# Side-chain choices in a nanobody against a UrcA family protein

The target is a UrcA family protein from Xanthobacteraceae, or possibly one domain of it: MRSLILALVGAGVMTSAAQAEPILPAQDRAGALLKYQLLVVQDRRATLEAFTGKSMRNQAVFQNLDACTLRQTTEDGAAGMRLSKVIAACVKELNL

The starting binder is a nanobody (VHH): QVQLQESGGGLVQAGGSLRLSCAASGRTSGIHAMAWFRQTPGKEREFVAAIDLSDGITLYADSVKGRLTISRGNAKNTVSLQMNVLKPDDTAVYYCAALALTRSRRELYWGQGTQVTVSS

Modelled complex:
């Protein structure tokens, strides 16, 4: 179980792990977009794997899909969209 | 850089209420969401609540649903956490967090924390 983690600060490292989990398709409900935005990178990767059924081990594939997904969650008209719909739109945009 | 200032922590008896506030300052353009986390000694920092500043959509941890309420404050880039029916298990340091999220930027900023102590 991974936590939402902050934050390397200056010369020090804050080593506090916040509890968070990847989003599973069964949890694609109100607040899922906000949760995705707040997840640490490892949980975002696992979320994309769970929703697409594709490996995200290729860093370029992951980075492109994650960036598209994050961008889409901030667009006008994103409110109320399901995370699966946002991810699917990005999969199509990137020809994955 | 974004600085976060929490306020409103303190000592309260079980069953009581407390209201936390947090204001973001500095380079606040692009702050998309704000959140509260909490941490007890020897445990991992735990998510409590978050709010999208643009549309007001909220997200809560199951452990606090119905008792704690996050809302946008009157000032820009300010949030509050109304804490009702407090239990000794709610004793923790509460941290405000701000998510800056734009096309090219995703950064999560943290406050220094404010202590909440609930006595039995």
């Amino acid at each position: 179980m991974r936590s939402l983690i902050l934050a390397l600060v200056g010369a020090g490292v804050m080593t506090s792990a916040a509890q968070a989990e990847p989003i599973l398709p069964a949890q694609d409900r109100a607040g899922a977009l906000l949760k995705y935005q707040l997840l640490v990178v490892q949980d975002r990767r696992a979320t994309l794997e769970a929703f697409t059924g594709k490996s995200m081990r290729n860093q370029a594939v992951f980075q492109n899909l994650d960036a598209c997904t994050l961008r889409q969650t901030t667009e006008d008209g994103a409110a109320g969209m399901r995370l699966s719909k946002v991810i699917a739109a990005c999969v199509k945009e990137l020809n994955l | 850089q974004v600085q976060l200032q929490e306020s409103g922590g303190g000592l309260v008896q079980a069953g009581g209420s407390l209201r936390l506030s947090c204001a973001a300052s500095g380079r606040t353009s692009g702050i998309h969401a704000m959140a509260w986390f909490r941490q007890t000694p020897g445990k991992e920092r735990e998510f409590v609540a978050a709010i999208d500043l643009s549309d007001g959509i909220t997200l809560y941890a199951d452990s606090v649903k119905g008792r704690l309420t996050i809302s946008r404050g009157n000032a820009k880039n300010t949030v509050s956490l109304q804490m009702n029916v407090l239990k000794p298990d709610d004793t923790a340091v509460y941290y405000c967090a701000a998510l800056a999220l734009t096309r090219s930027r995703r950064e999560l900023y943290w406050g220094q924390g404010t202590q909440v102590t609930v006595s039995s």

The site centers on two helical stretches of the target, one carrying Leu34, Lys35, Gln37 and Leu38, the other Leu70, Arg71 and Thr74. The binder's CDR3 loop spans both, while CDR1 meets Gln37 and CDR2 lies against Leu34 and Lys35. Residues are numbered sequentially along each chain, without an antibody numbering scheme.

All structures and binding effects here are computed, and experiments would be needed to confirm them. Each trial mutates the current lead, the best design so far.

## CDR3 and its neighboring loops

Trial 1 makes Thr58Asp+Leu101Ile. Thr58 in CDR2 has no consistent target contact, while Leu101 in CDR3 rests against target Gln37, Leu70 and Thr74. Predicted binding is greatly reduced. No reliable binding pose emerges, so the contacts cannot tell us which mutation is responsible.

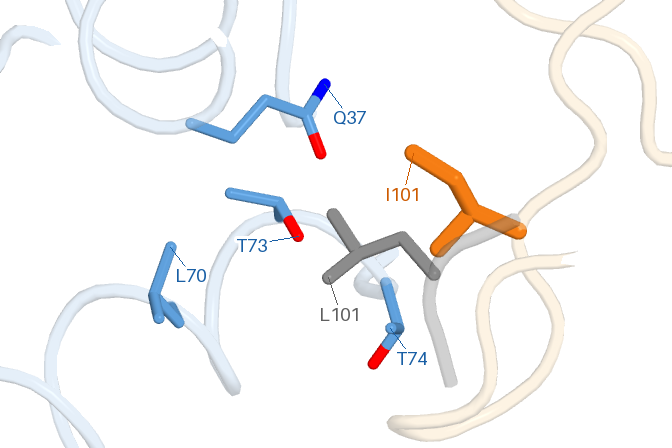
Leu101Ile beside target Gln37, Leu70, Thr73 and Thr74, with the old side chain gray, the new one orange and target residues blue. Only one of the repeated predictions is pictured each time, with dashes for its possible hydrogen bonds; the discussion ignores those that don't recur across predictions.

Trial 2 is His32Ile+Arg106Gln. His32 in CDR1 hydrogen-bonds to target Gln37, and Arg106 in CDR3 to the target backbone at Gln37, Leu38 and Leu39. The pair is predicted to impair binding severely, leaving no dependable pose. Isoleucine's side chain cannot hydrogen-bond and glutamine has less reach than arginine, so either could be at fault.

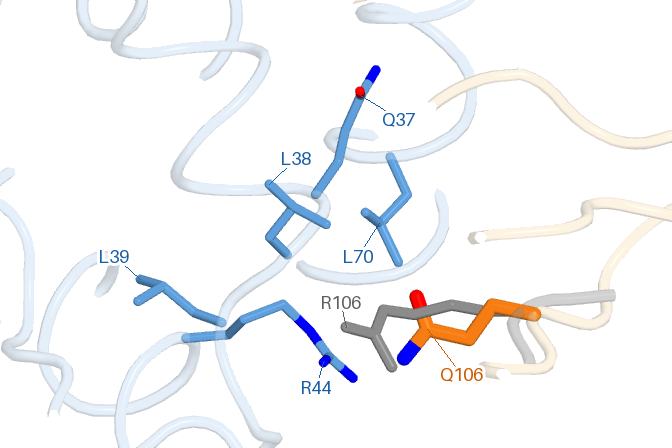
Arg106Gln overlaid on the lead's pose, near target Gln37, Leu38, Leu39 and Arg44.

Trial 3 combines Leu101Ile+Ser104Gly in CDR3. Leu101 contacts target Gln37, Leu70 and Thr74, and Ser104 has no lasting partner. Predicted binding is improved, and this becomes the current lead. The pose shifts: Ile101 keeps leucine's partners, and Gly104 grazes target Ala67, Leu70 and Arg71. Glycine may let the loop settle against that helix, although neither mutation is tested alone. Since isoleucine is acceptable here, trial 1 may have suffered from Asp58 or from retaining Ser104.

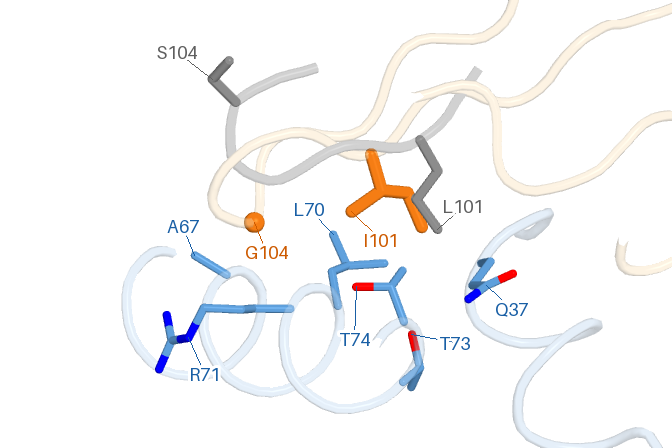
Leu101Ile+Ser104Gly with target Gln37, Ala67, Leu70, Arg71 and Thr74.

## Around target Leu34 and Leu38

Trial 4, Leu59Lys, changes a CDR2 residue that lies against target Lys35. It is predicted to destabilize the complex greatly, and no convincing pose is found. The likely reason is that a nonpolar contact gives way to a positive charge beside another lysine.

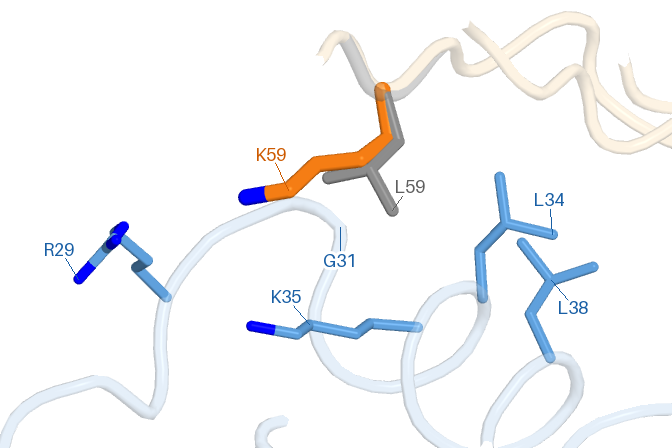
Leu59Lys placed on the lead's pose, near target Gly31, Leu34, Lys35 and Leu38.

Trial 5 makes Ile57Asn+Gly104Phe. Ile57 in CDR2 brushes target Gly31 and Leu34, as Gly104 does Ala67, Leu70 and Arg71. The variant is far inferior by the score and cannot be placed with confidence. Phenylalanine may crowd the helix, or asparagine may suit its nonpolar neighbors poorly.

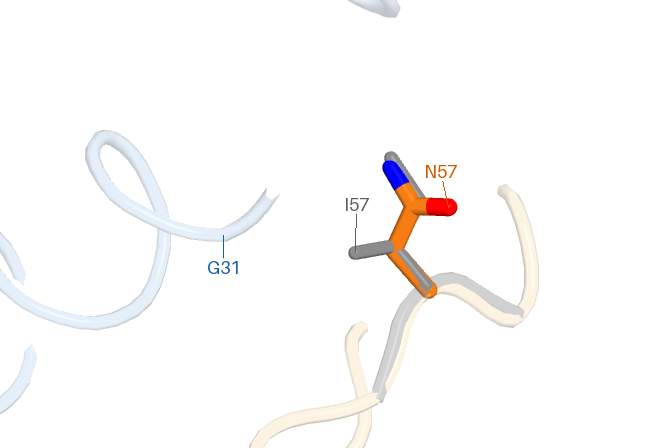
Ile57Asn overlaid on the lead's pose beside target Gly31.

Trial 6 is Leu99Ala+Gly104Ser. Leu99 in CDR3 sits against target Gln37 and Leu38, and Gly104, lightly touching the opposite helix, reverts to serine. Predicted binding is sharply reduced, with no clear pose. Alanine may be too small to maintain the contact, but losing glycine could also contribute.

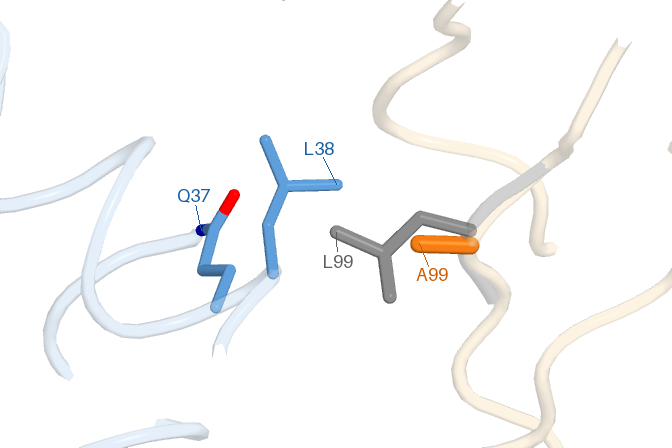
Leu99Ala set onto the lead's pose, with target Gln37 and Leu38.

Trial 7 introduces Ala50Val+Leu108Trp. Ala50 in CDR2 contacts target Leu34, while Leu108 in CDR3 has no regular target partner. The pair is predicted to impair binding heavily, and the pose is uncertain. Both side chains grow, so crowding at either position is plausible.

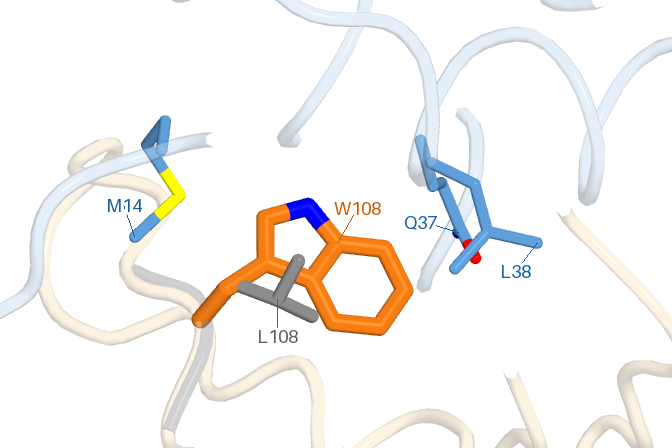
Leu108Trp superimposed on the lead's pose, near target Met14, Gln37 and Leu38.

## Target Gln37 and the adjoining backbone

Trial 8 tests Arg106Lys. The arginine hydrogen-bonds to the target backbone at Gln37, Leu38 and Leu39, leans on Leu70, and lies near the like-charged Arg44. This mutation is predicted to destabilize the complex severely, and no reliable pose remains. Charge is conserved, so what matters is probably arginine's guanidinium group, whose spread of hydrogen-bond donors can bridge backbone carbonyls.

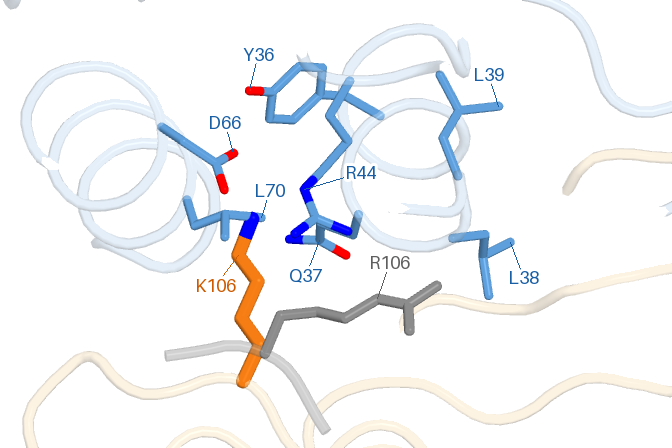
Arg106Lys overlaid on the lead's pose, among target Gln37, Leu38, Leu39, Arg44 and Leu70.

Trial 9, Ala33Val, alters a CDR1 residue in faint contact with target Leu34 and Gln37. Predicted binding is reduced. Val33 makes fuller contact with Leu34, but binder Arg106 loses its hydrogen bond to the backbone of target Leu39. Added bulk in one loop may therefore disturb the fit of another.

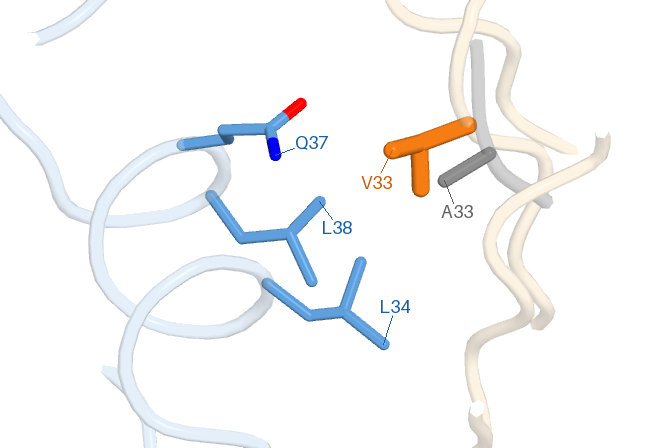
Ala33Val with target Leu34, Gln37 and Leu38.

Trial 10 is His32Tyr. In the current lead, His32 hydrogen-bonds to target Gln37 and rests on Thr74. Tyrosine is far inferior by the score and yields no trustworthy pose. Its longer side chain may not fit between these residues.

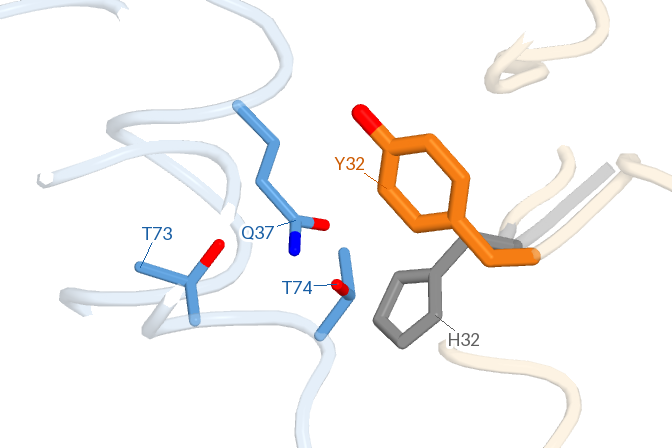
His32Tyr placed on the lead's pose, near target Gln37, Thr73 and Thr74.

Trial 11, His32Phe, replaces the same histidine between target Gln37 and Thr74. Predicted binding is again greatly reduced, with the pose unresolved. Tyrosine's hydroxyl is thus unlikely to be the whole problem, and histidine's smaller, polar ring seems better suited here.

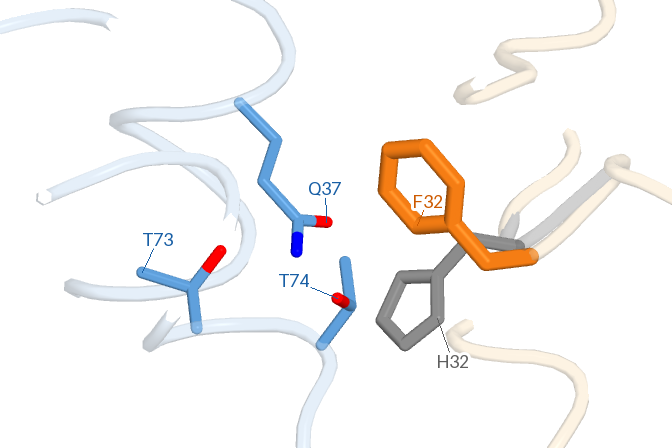
His32Phe placed on the lead's pose, near target Gln37, Thr73 and Thr74.

## The surface facing target Leu34

Trial 12 makes Ala50Gln+Leu108Ile, changing the alanine against target Leu34 and a leucine without a steady partner. The pair is predicted to impair binding greatly, and no clear pose results. As in trial 7, position 50 grows, which suggests limited room, though both trials also change position 108.

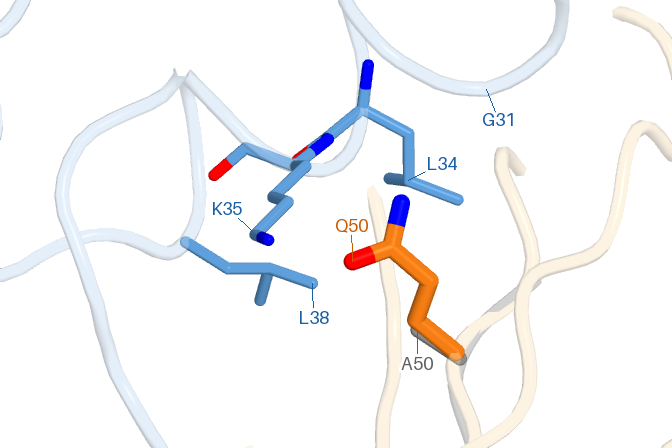
Ala50Gln overlaid on the lead's pose, with target Gly31, Leu34, Lys35 and Leu38.

Trial 13 is Asp52Glu+Arg106Trp. Asp52 in CDR2 just reaches target Leu34, while Arg106 bonds to the target backbone from Gln37 to Leu39. The variant is far inferior by the score and lacks a dependable pose. Tryptophan probably cannot reproduce arginine's hydrogen bonds, and glutamate's share in the outcome is unknown.

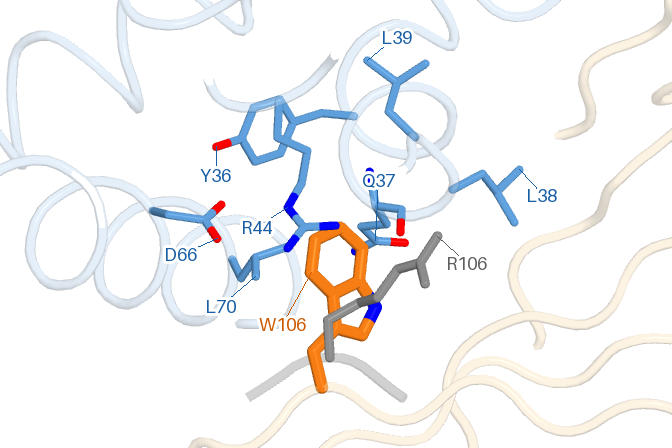
Arg106Trp set onto the lead's pose, among target Gln37, Leu38, Leu39, Arg44 and Leu70.

Trial 14 combines Ala33Phe+Gly104Arg. Ala33 skims target Leu34 and Gln37, and Gly104 skims Ala67, Leu70 and Arg71. The mutations are predicted to destabilize the complex greatly, leaving its geometry uncertain. Either large side chain could obstruct the approach, and Arg104 might also repel target Arg71.

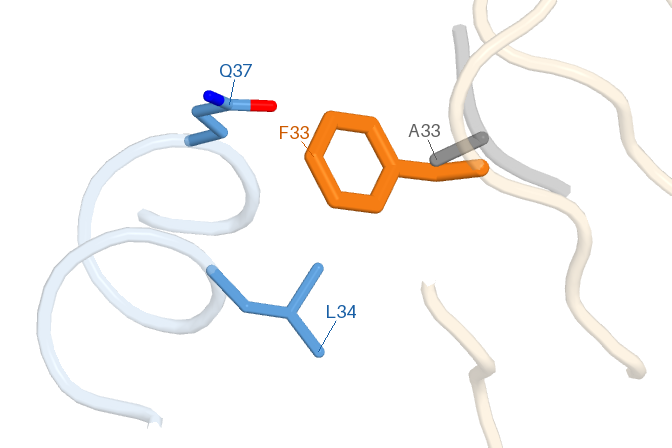
Ala33Phe beside target Leu34 and Gln37.

Trial 15 makes Ile57Val+Leu59Phe in CDR2. Ile57 lightly touches target Gly31 and Leu34, and Leu59 lies against Lys35. Predicted binding is much reduced, with no convincing pose. Both replacements are nonpolar, suggesting that shape matters here as well as hydrophobicity.

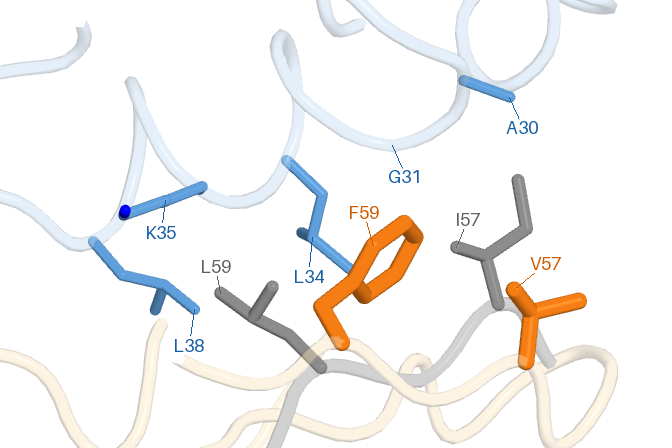
Ile57Val+Leu59Phe with target Gly31, Leu34, Lys35 and Leu38.

## CDR3 across the two helices

Trial 16, Leu99Val, changes the residue resting on target Gln37 and Leu38. It is predicted to improve binding and is carried forward as the current lead. Val99 keeps both partners as the pose shifts, while binder His32 loses its hydrogen bond to target Gln37, and binder Arg106 its bond to target Leu38. Valine may allow a better overall fit while preserving nonpolar contact that alanine would be too small to supply.

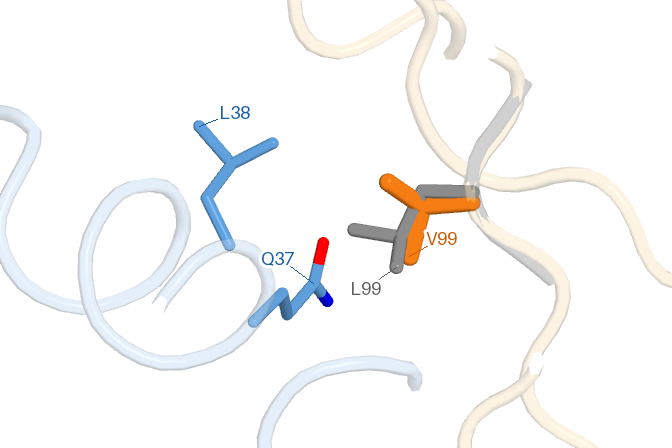
Leu99Val with target Gln37 and Leu38, the previous binder overlaid on the new pose.

Trial 17 is Arg106Asp. Arg106 now bonds to the target backbone at Gln37 and Leu39, touches Leu70 and remains near the positive Arg44. Aspartate is predicted to impair binding severely and gives no reliable pose. Any attraction to target Arg44 apparently cannot compensate for a short side chain unable to donate those hydrogen bonds.

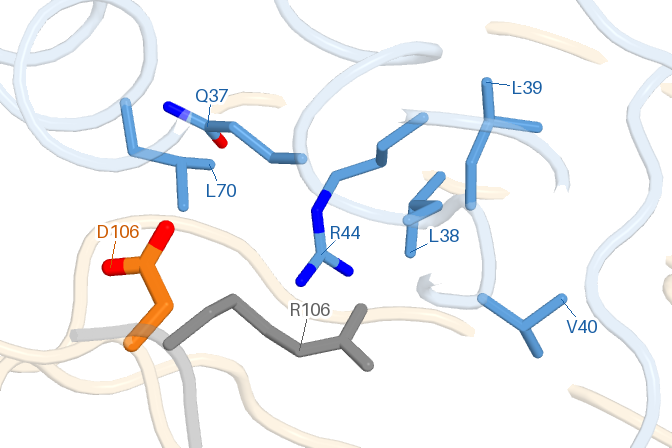
Arg106Asp superimposed on the lead's pose, near target Gln37, Leu39, Arg44 and Leu70.

Trial 18 makes Ile57Val+Gly104Pro. Ile57 grazes target Gly31 and Leu34, and Gly104 grazes Ala67, Leu70 and Arg71. The variant is far inferior by the score. In a shifted pose, Val57 retains only a light touch on Leu34, and Pro104 on Ala67. Binder His32 regains its hydrogen bond to target Gln37, but binder Leu59 loses contact with target Leu34. Proline may restrict the loop, although Ile57Val, also present in trial 15, could contribute.

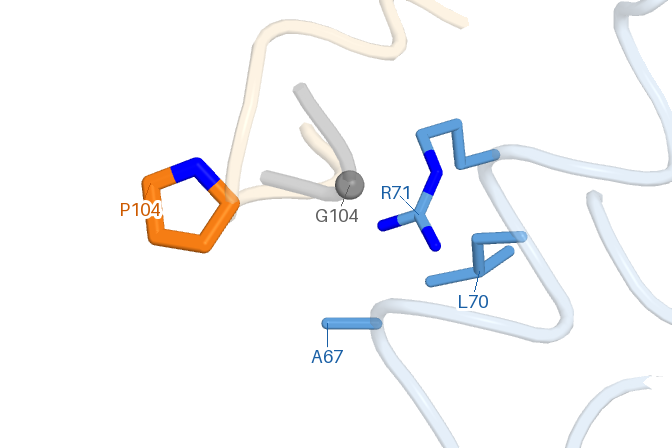
Gly104Pro beside target Ala67, Leu70 and Arg71.

## The whole interface

The best design comes from trial 16 and carries Leu99Val+Leu101Ile+Ser104Gly. It is far superior to the start by the score, and its interface is predicted with moderate confidence.

Its sequence is: QVQLQESGGGLVQAGGSLRLSCAASGRTSGIHAMAWFRQTPGKEREFVAAIDLSDGITLYADSVKGRLTISRGNAKNTVSLQMNVLKPDDTAVYYCAAVAITRGRRELYWGQGTQVTVSS

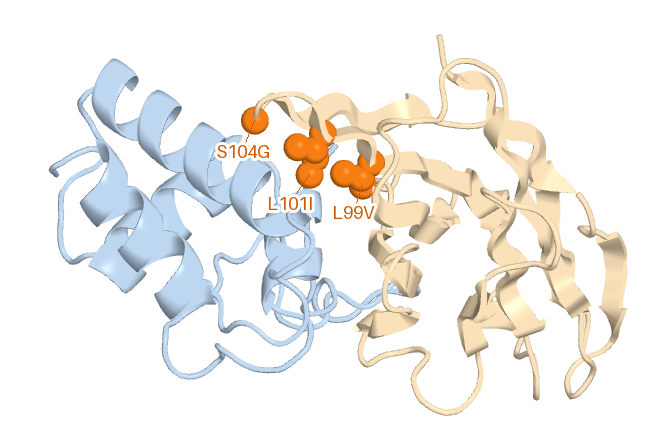
The final complex, with the target pale blue, the binder pale orange and side chains that differ from the start as orange spheres.

Against this target, the predictions favor branched, nonpolar side chains in CDR3: Val99 on target Gln37 and Leu38, and Ile101 on Gln37, Leu70 and Thr74, accompanied by glycine at binder position 104. They favor arginine at 106 to hydrogen-bond with the target backbone, despite the nearby Arg44, and histidine at 32 against target Thr74. Elsewhere, the binder's small Ala50 meets target Leu34, its aliphatic Leu59 covers Gly31, Leu34 and Lys35, and its framework Phe47, never varied, contacts target Leu4 and Ile5.

The predictions disfavor replacing binder Arg106, even with lysine, as well as larger aromatic rings at 32, lysine at 59 and extra bulk at 33. Enlarging positions 50 or 104, or replacing Ile57, also looks unfavorable, though that evidence comes only from paired mutations.